# Mutation trials on a nanobody against a SnoaL-like protein

The target was a SnoaL-like protein from Pusillimonas noertemannii.

Target sequence: MKRHTVQALEATLGHRLAIEELNAWVAHCLDHKTYQEMADAFTEDAVYISGPRALTGPEEIVQFFEQRRQKGGPRSTRHMGDGLRLQFSDDGRKAMGRSVWISYACNAEAPVDTLSAFMVADFEDSYVLQDDGMWRISERVIRPVFKNPEAAPAA

Starting nanobody (VHH), numbered sequentially along the chain: QVQLVESGGGLVQAGGSLRLSCAASGSDSNFFLMGWYRQAPGKQREVVATSNDDGDTYYADSVKGRFTISRDNDKNTVDLQMNNLKPEDTADYYCRAFPRPRRGGIDHYWGQGTQVTVSS

Structure prediction before any mutation:
Amino acid sequence: MKRHTVQALEATLGHRLAIEELNAWVAHCLDHKTYQEMADAFTEDAVYISGPRALTGPEEIVQFFEQRRQKGGPRSTRHMGDGLRLQFSDDGRKAMGRSVWISYACNAEAPVDTLSAFMVADFEDSYVLQDDGMWRISERVIRPVFKNPEAAPAA
Amino acid sequence: QVQLVESGGGLVQAGGSLRLSCAASGSDSNFFLMGWYRQAPGKQREVVATSNDDGDTYYADSVKGRFTISRDNDKNTVDLQMNNLKPEDTADYYCRAFPRPRRGGIDHYWGQGTQVTVSS
């Protein structure tokens, strides 16, 4: 992935902002446990990979997080992503993204009296602009760089 | 492209054991994630066990301690040793594999399935 000229950025500015909003929406849904609302962020055939787990499509993705919440007891999280680097396809309808995500987590109800980092991970993403004008995640591969097993989900 | 072939299913009495095997063949043979899923009649397909290329594994709670997943990366096989089988383990079992990501996306593949029946 390469840095872009100002002209190249201007040509894709709205699309870059839309993808950033998409990622912020997913983080919000994870942190506030509105998992069904997250379904629309993914393509029908999306692949979501975290460690040894692979989820395909919005239904599997939502069901995974719902089941984990139901089994795991109270948990508070905040996901923060930054440094998104994007490369668009020649026709502008697909994009690859690379970013870093930090999550804080504790198996307790907020507010939590301590800062408990859970994970810093590299995100390898693919996005597709669909016919309704919305960018969606078609691939998300999460590669942990730092992991605190003491803050892992209970379930 | 890639073809997954399961074997080892059959009929077994409760408390018994079976070993499922899945062999992957085709042009794309470098898999970073392989695993087993199952679908009982009238139920949704669910994950049973997975293994990535770093040796990390995942097991569904219903099978932890009874099932063991193992891979042979040289042969591109993934096996599931199923011990202390229960009638609730009755299902069609499917192999699933994800090739290492390439420019242009990630593919995934399913096998045809193998039936496991556990009688009381």

All structures and binding outcomes below were predicted by computation, and none was measured.

## Trial 1: Ile106Arg

Ile106Arg seemed to leave predicted affinity for the target lower than that of the starting design. In the binder's CDR3, Ile106 had rested against target Glu139 and formed a backbone hydrogen bond with it. Arginine can pair with glutamate, but this variant could not be placed reliably on the target, so no such pairing could be established. A long, charged side chain may have been a poor substitute for compact hydrophobic packing. The starting design remained the incumbent, the best design so far.

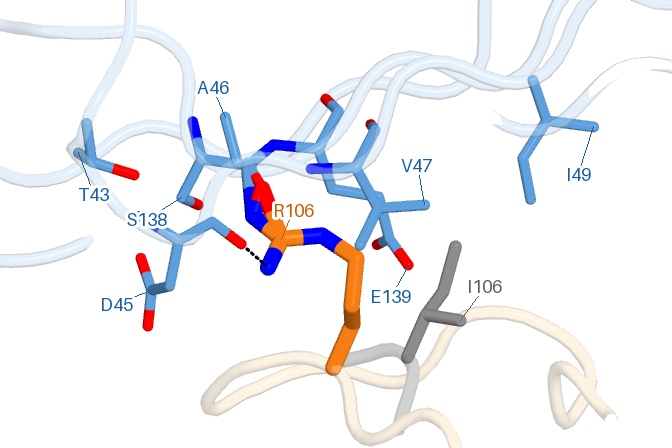
Ile106Arg with target Thr43, Asp45, Ala46, Val47, Ile49, Ser138 and Glu139, with the old side chain in gray, the new one in orange and target residues in blue. In every panel, a dashed line is a polar contact in that particular model; the text follows the consensus of the predictions, so the two can differ.

## Trial 2: Thr57Ile

Entry — Thr57Ile, binder against the target: essentially no predicted change from the incumbent. Thr57, in CDR2, only grazed Pro52 in a target loop, and isoleucine did the same. The extra hydrophobicity probably counted for little at a position with so little target surface to cover. The mutation was not kept.

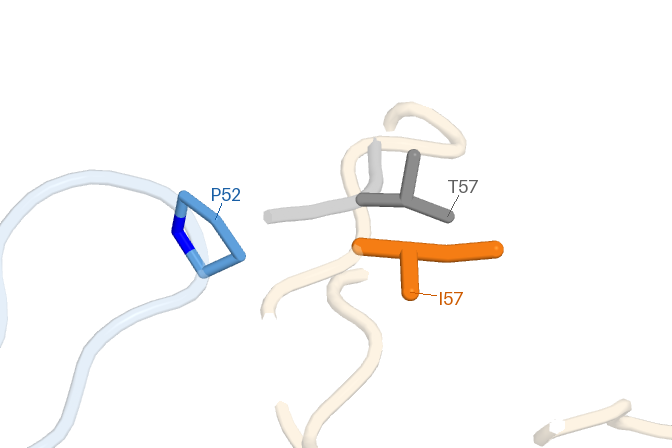
Thr57Ile with target Pro52.

## Trial 3: Thr50Ile

Introducing Thr50Ile was predicted to lower binding to the target. Thr50 of CDR2 had formed a hydrogen bond to the backbone of target Pro52. Isoleucine is branched like threonine but has no hydroxyl, so its side chain could not supply that bond. This was a plausible cause of the decline, although the variant's position on the target was too uncertain to confirm it. Thr50 stayed.

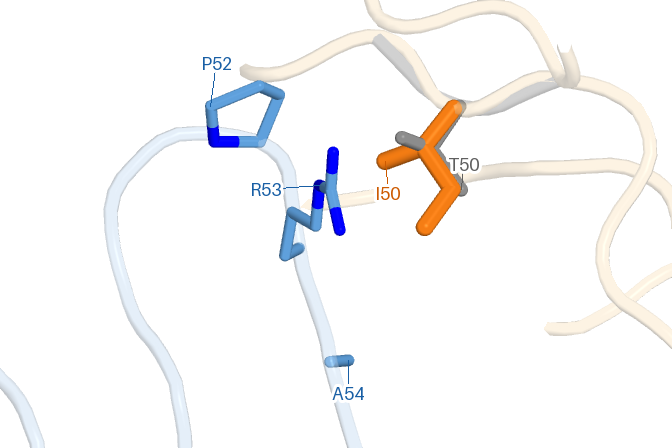
Thr50Ile, laid onto the earlier design's pose, with target Pro52, Arg53 and Ala54.

## Trial 4: Asp56Ser

The Asp56Ser variant was modelled as a weaker binder than the incumbent. Asp56 in CDR2 had lain against target Pro52, and the serine variant gave no dependable bound arrangement. Serine is shorter and uncharged, so it may have surrendered that packing or altered the shape of CDR2. The mutation was dropped.

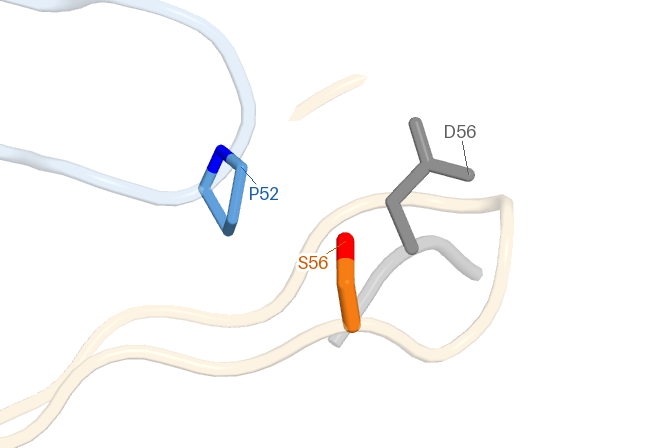
Asp56Ser with target Pro52.

## Trial 5: Gly105Pro

Carrying Gly105Pro, the binder formed a predicted interaction that roughly matched the incumbent's. Gly105 in CDR3 had made only glancing contact with target Glu139. Proline brushed target Ser126 and Glu139, and elsewhere binder Leu33 gained contact with target Ile49. The loop apparently tolerated a much stiffer residue without profiting from it, and the incumbent was unchanged.

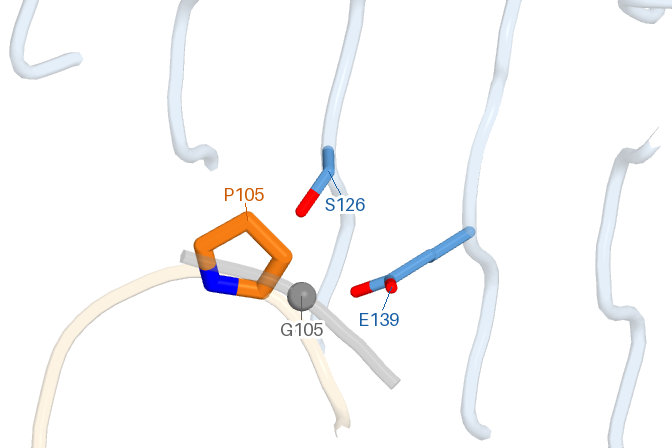
Gly105Pro with target Ser126 and Glu139.

## Trial 6: Phe98Val

Phe98Val appeared to leave computed affinity lower. Phe98 in CDR3 had covered target Val47, Ile49 and Ala54, a hydrophobic patch on the target's strands. The valine variant had no trustworthy placement from which to read new contacts, but its side chain was probably too short to span the surface that the ring had covered. Phe98 was retained.

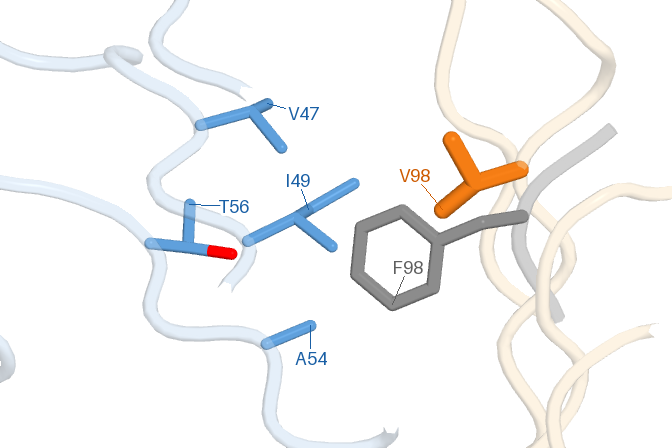
Phe98Val with target Val47, Ile49, Ala54 and Thr56.

## Trial 7: Phe98Trp

Entry — Phe98Trp, binder against the target: predicted binding about level with the incumbent. Tryptophan kept the contacts with target Ile49 and Ala54 but lost the one with Val47, while binder Phe32 came to rest against target Arg143. Taken with the valine result, this suggested that a broad aromatic face suited the patch, with nothing further to gain from a larger ring. The mutation was not carried forward.

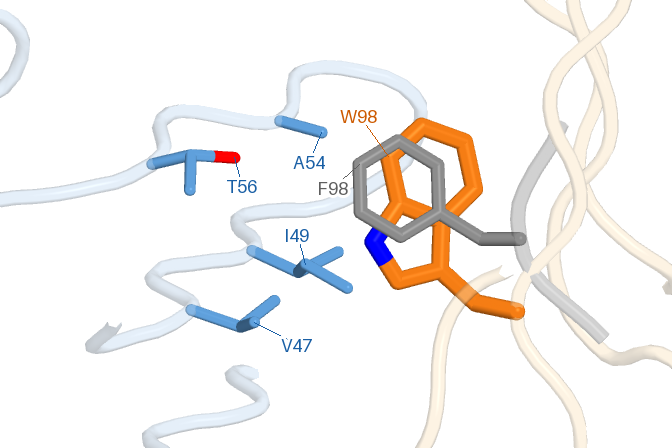
Phe98Trp with target Val47, Ile49, Ala54 and Thr56.

## Trial 8: Leu33Val

Introducing Leu33Val raised predicted binding by a large margin. Leu33 in CDR1 had sat against target Pro52 and Ala54, and valine kept the same partners. The new contacts appeared in CDR3, where binder Phe98 and His108 both settled against target Thr56.

One reading was that the shorter side chain still supplied the local hydrophobic contact while allowing CDR3 to seat more closely on the target. Trimming a residue can help the rest of an interface in this way even when its own partners do not change. The Leu33Val design became the incumbent.

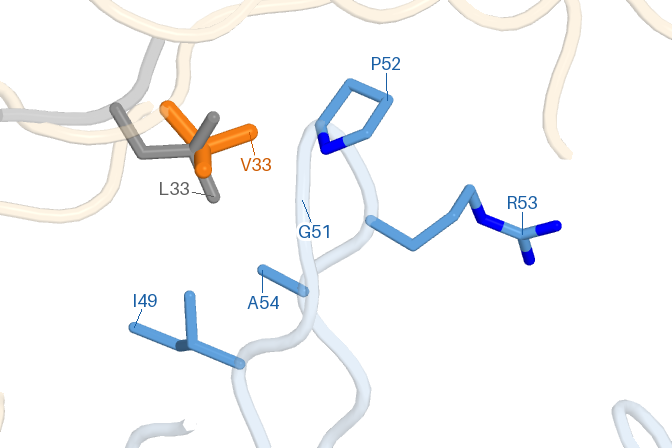
Leu33Val with target Ile49, Gly51, Pro52, Arg53 and Ala54.

## Trial 9: Ser51Phe/Ile106Met

The Ser51Phe/Ile106Met variant was predicted to be a weaker binder than the incumbent. In CDR2, Ser51 had skimmed target Pro52, whereas phenylalanine found no consistent partner on the target. In CDR3, methionine preserved isoleucine's packing against target Val47 and Glu139 and its backbone hydrogen bond to Glu139, and also reached Ile49. Binder Val33 and Phe98 gained contact with target Ile49 too, and framework Tyr37 gained a hydrogen bond to the backbone of target Ala54.

These added contacts did not explain the decline. The bulky ring might have strained CDR2, or the flexible methionine might have fitted less well, but the two effects could not be separated. Neither mutation was kept.

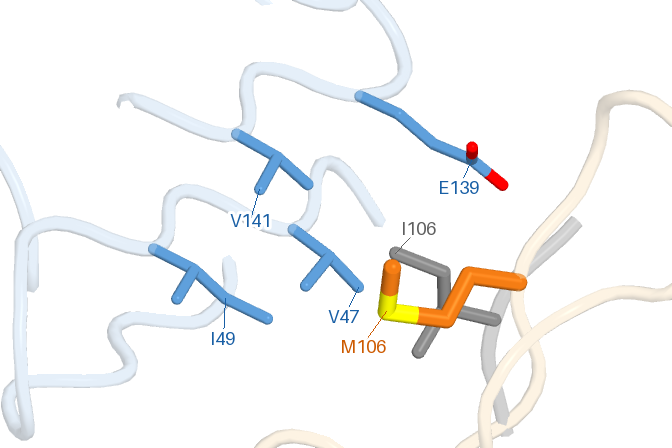
Ile106Met with target Val47, Ile49, Glu139 and Val141.

## Trial 10: Asp56Ser

Carrying Asp56Ser, this time on top of Leu33Val, the binder formed a modelled interaction far weaker than the incumbent's. Asp56 had again been in contact with target Pro52, and again the serine variant could not be positioned with confidence. A loss on both backgrounds suggested that this aspartate mattered more than its modest contact implied, perhaps by helping to shape CDR2 around the target loop. Asp56 stayed.

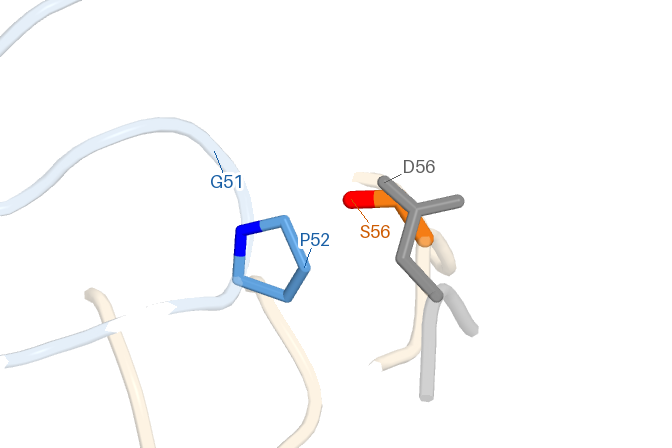
Asp56Ser with target Gly51 and Pro52.

## Trial 11: Gly105Thr

Gly105Thr seemed to leave predicted affinity about where it was. In the incumbent, Gly105 made a backbone hydrogen bond to target Glu139, while threonine made only marginal contact with that residue. Losing the bond carried no evident net cost. As with proline earlier, position 105 looked tolerant of substitution, and the incumbent still carried Leu33Val alone.

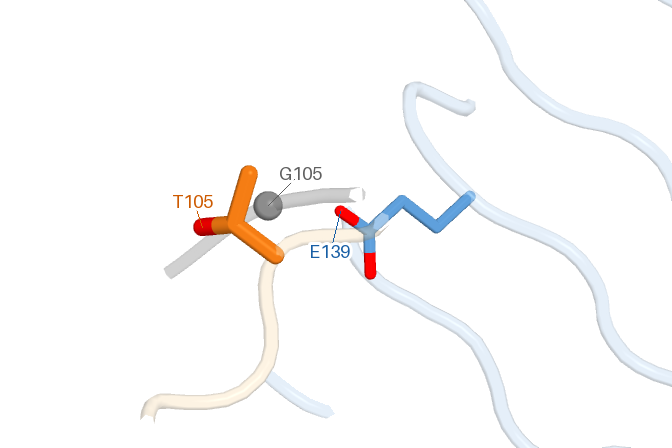
Gly105Thr with target Glu139.

## Trial 12: Phe32Leu

Entry — Phe32Leu, binder against the target: a predicted improvement on the incumbent. Phe32 in CDR1 had leaned on target Ile49, and leucine did likewise, so the contacts alone did not account for the gain. A smaller aliphatic side chain may have nested against the branched isoleucine more comfortably than a flat ring. The mutation was kept, making Phe32Leu/Leu33Val the incumbent.

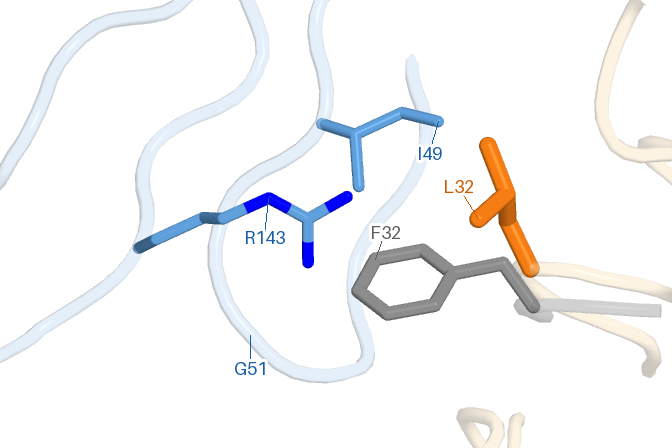
Phe32Leu with target Ile49, Gly51 and Arg143.

## Trial 13: Pro101Asp

Introducing Pro101Asp lowered computed binding. Neither proline nor aspartate at this CDR3 position held a lasting contact with the target, but the rest of the loop changed its interactions. Binder Gly105 and Ile106 lost their backbone hydrogen bonds to target Glu139, and Ile106 came away from target Val47. Binder Arg102 gained packing and a salt bridge with Glu139, while binder Asp107 ended up near the similarly charged target Asp45.

Proline restricts the backbone, and here it may have held CDR3 in a useful shape. The new salt bridge apparently did not repay the lost contacts and the possible repulsion. Pro101 was retained.

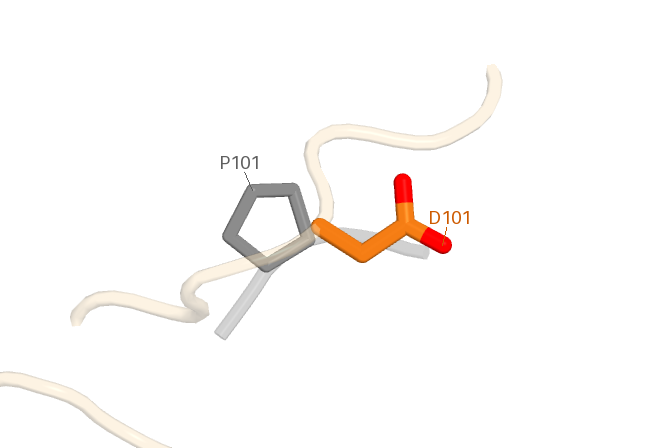
Pro101Asp, with no target residue close enough to be drawn.

## Trial 14: Tyr58Asp

The Tyr58Asp variant was computed to bind more weakly than the incumbent. Tyr58 in CDR2 had lain across target Pro52 and Arg53, and aspartate exchanged that packing for a salt bridge with Arg53. Binder Asn52 also lost its hydrogen bond to the backbone of target Gly51, although binder Phe98 gained contact with target Ile49 and binder Ile106 with target Ser138.

Charged groups must shed water to pair, so the salt bridge may have been worth less than the packing and hydrogen bonding lost along the target loop. The mutation was discarded.

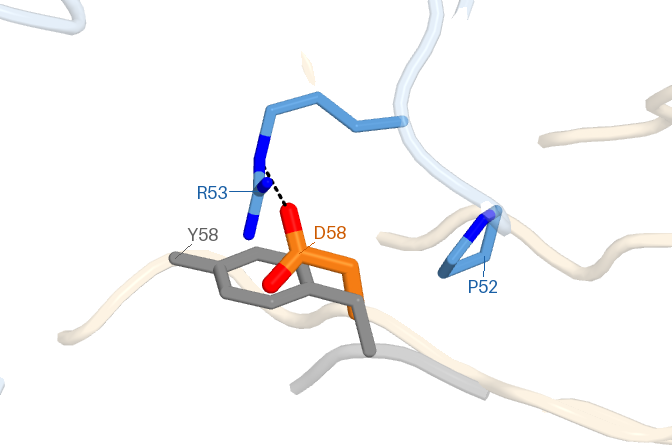
Tyr58Asp with target Pro52 and Arg53.

## Trial 15: Pro99Ala/Gly105Thr

Carrying Pro99Ala/Gly105Thr, the binder formed a predicted interaction far stronger than the incumbent's. Both mutations lay in CDR3. Position 99 had no persistent target contact as either proline or alanine, and at position 105 the backbone hydrogen bond to target Glu139 gave way to a light touch. Elsewhere, binder Arg100 gained a salt bridge with target Glu124, and binder Val33 lost contact with target Pro52.

Removing the proline may have freed the neighbouring Arg100 to reach Glu124. Gly105Thr alone had made little difference, but that was before Phe32Leu, and Pro99Ala was never tried alone, so the gain could be credited only to the pair. Both mutations joined the incumbent.

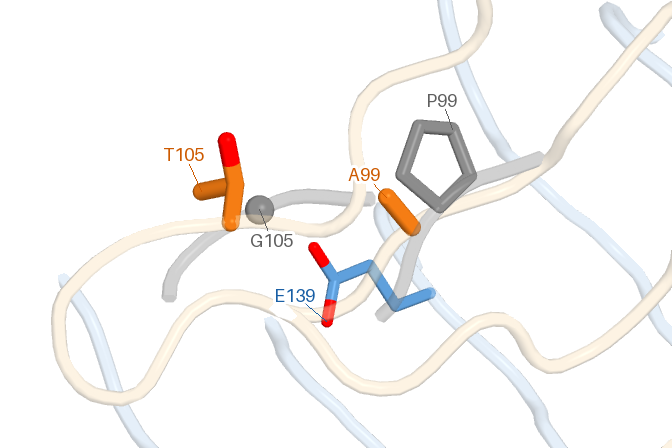
Pro99Ala/Gly105Thr with target Glu139.

## Trial 16: Ile106Phe

Ile106Phe appeared to leave modelled affinity far lower. Phenylalanine retained isoleucine's contacts with target Val47 and Glu139, including the backbone hydrogen bond, and extended to Ile49 and Val141. Binder Leu32 also reached target Val141, and binder Val33 regained target Pro52.

The contacts gave no direct reason for so large a loss. A rigid ring may have crowded the site or strained CDR3 even while touching more of the target. A preference for isoleucine's compact, branched shape would also fit the arginine result and, less cleanly, the paired trial containing methionine. Ile106 stayed.

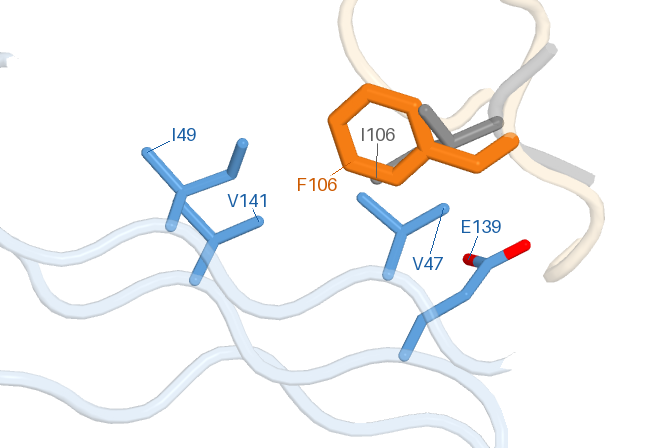
Ile106Phe with target Val47, Ile49, Glu139 and Val141.

## Trial 17: Tyr58Met

Entry — Tyr58Met, binder against the target: no appreciable change from the incumbent in predicted binding. Methionine covered target Pro52 and Arg53 as tyrosine had. Set beside the aspartate result, this suggested that position 58 needed a sizeable, largely nonpolar surface, with no strict need for a ring or a hydroxyl. The incumbent kept Tyr58.

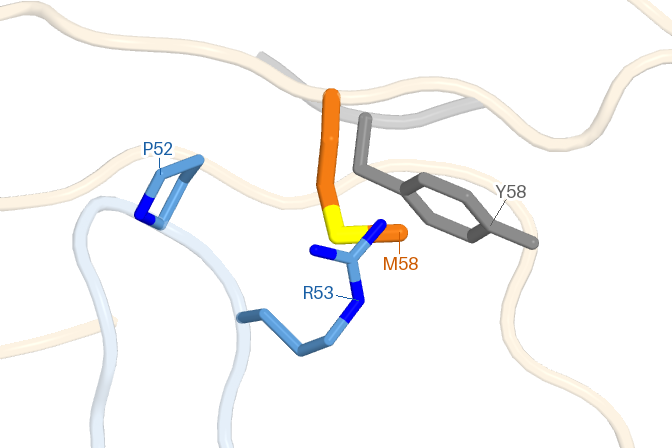
Tyr58Met with target Pro52 and Arg53.

## Phe32Leu/Leu33Val/Pro99Ala/Gly105Thr

The best design overall carried Phe32Leu/Leu33Val/Pro99Ala/Gly105Thr. It was predicted to bind far better than the starting nanobody, and its interface was modelled with confidence.

Final sequence: QVQLVESGGGLVQAGGSLRLSCAASGSDSNFLVMGWYRQAPGKQREVVATSNDDGDTYYADSVKGRFTISRDNDKNTVDLQMNNLKPEDTADYYCRAFARPRRGTIDHYWGQGTQVTVSS

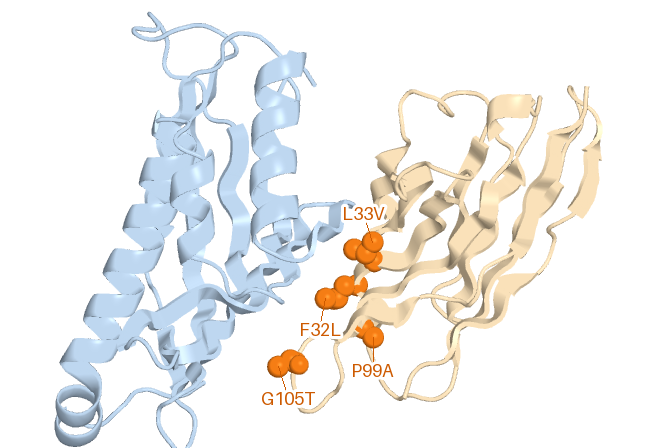
The whole final complex, with the target in pale blue, the binder in pale orange and the side chains that differ from the start as orange spheres.

## What the predictions favored

On the target's strands, the predictions favored hydrophobic side chains of well-matched size. Binder Leu32 and Val33 met target Ile49, with Val33 also on Ala54, and both did better than the larger residues they replaced. Binder Phe98 covered target Val47, Ala54 and Thr56, and its position accepted tryptophan but suffered with valine. Isoleucine was the preferred residue at binder position 106, against target Val47 and Glu139, while binder His108 added packing on target Thr56.

Around target Gly51, Pro52 and Arg53, the favored CDR2 combined polar side chains with packing. Binder Thr50 and Asn52 hydrogen-bonded to the target backbone, Asp56 lay against the proline, and position 58 was served about equally by tyrosine or methionine. The final model also contained salt bridges from binder Arg100 to target Glu124, from binder Asp53 and Asp54 to target Arg143, and from framework Asp61 to target Lys71, although Arg100 remained near the like charge of Arg143. None of these pairs was tested directly. Within CDR3, the predictions favored keeping Pro101 and combining Ala99 with Thr105, probably for the sake of loop shape.

The changes to avoid in the binder, on these predictions, were replacing Thr50 with a nonpolar residue, shortening Asp56 to serine or Phe98 to valine, placing aspartate at 58 or 101, and putting a bulky or charged residue at 106. Extra contacts or a new salt bridge did not by themselves signal stronger predicted binding, which seemed to depend more on compact packing that left the surrounding loops well seated.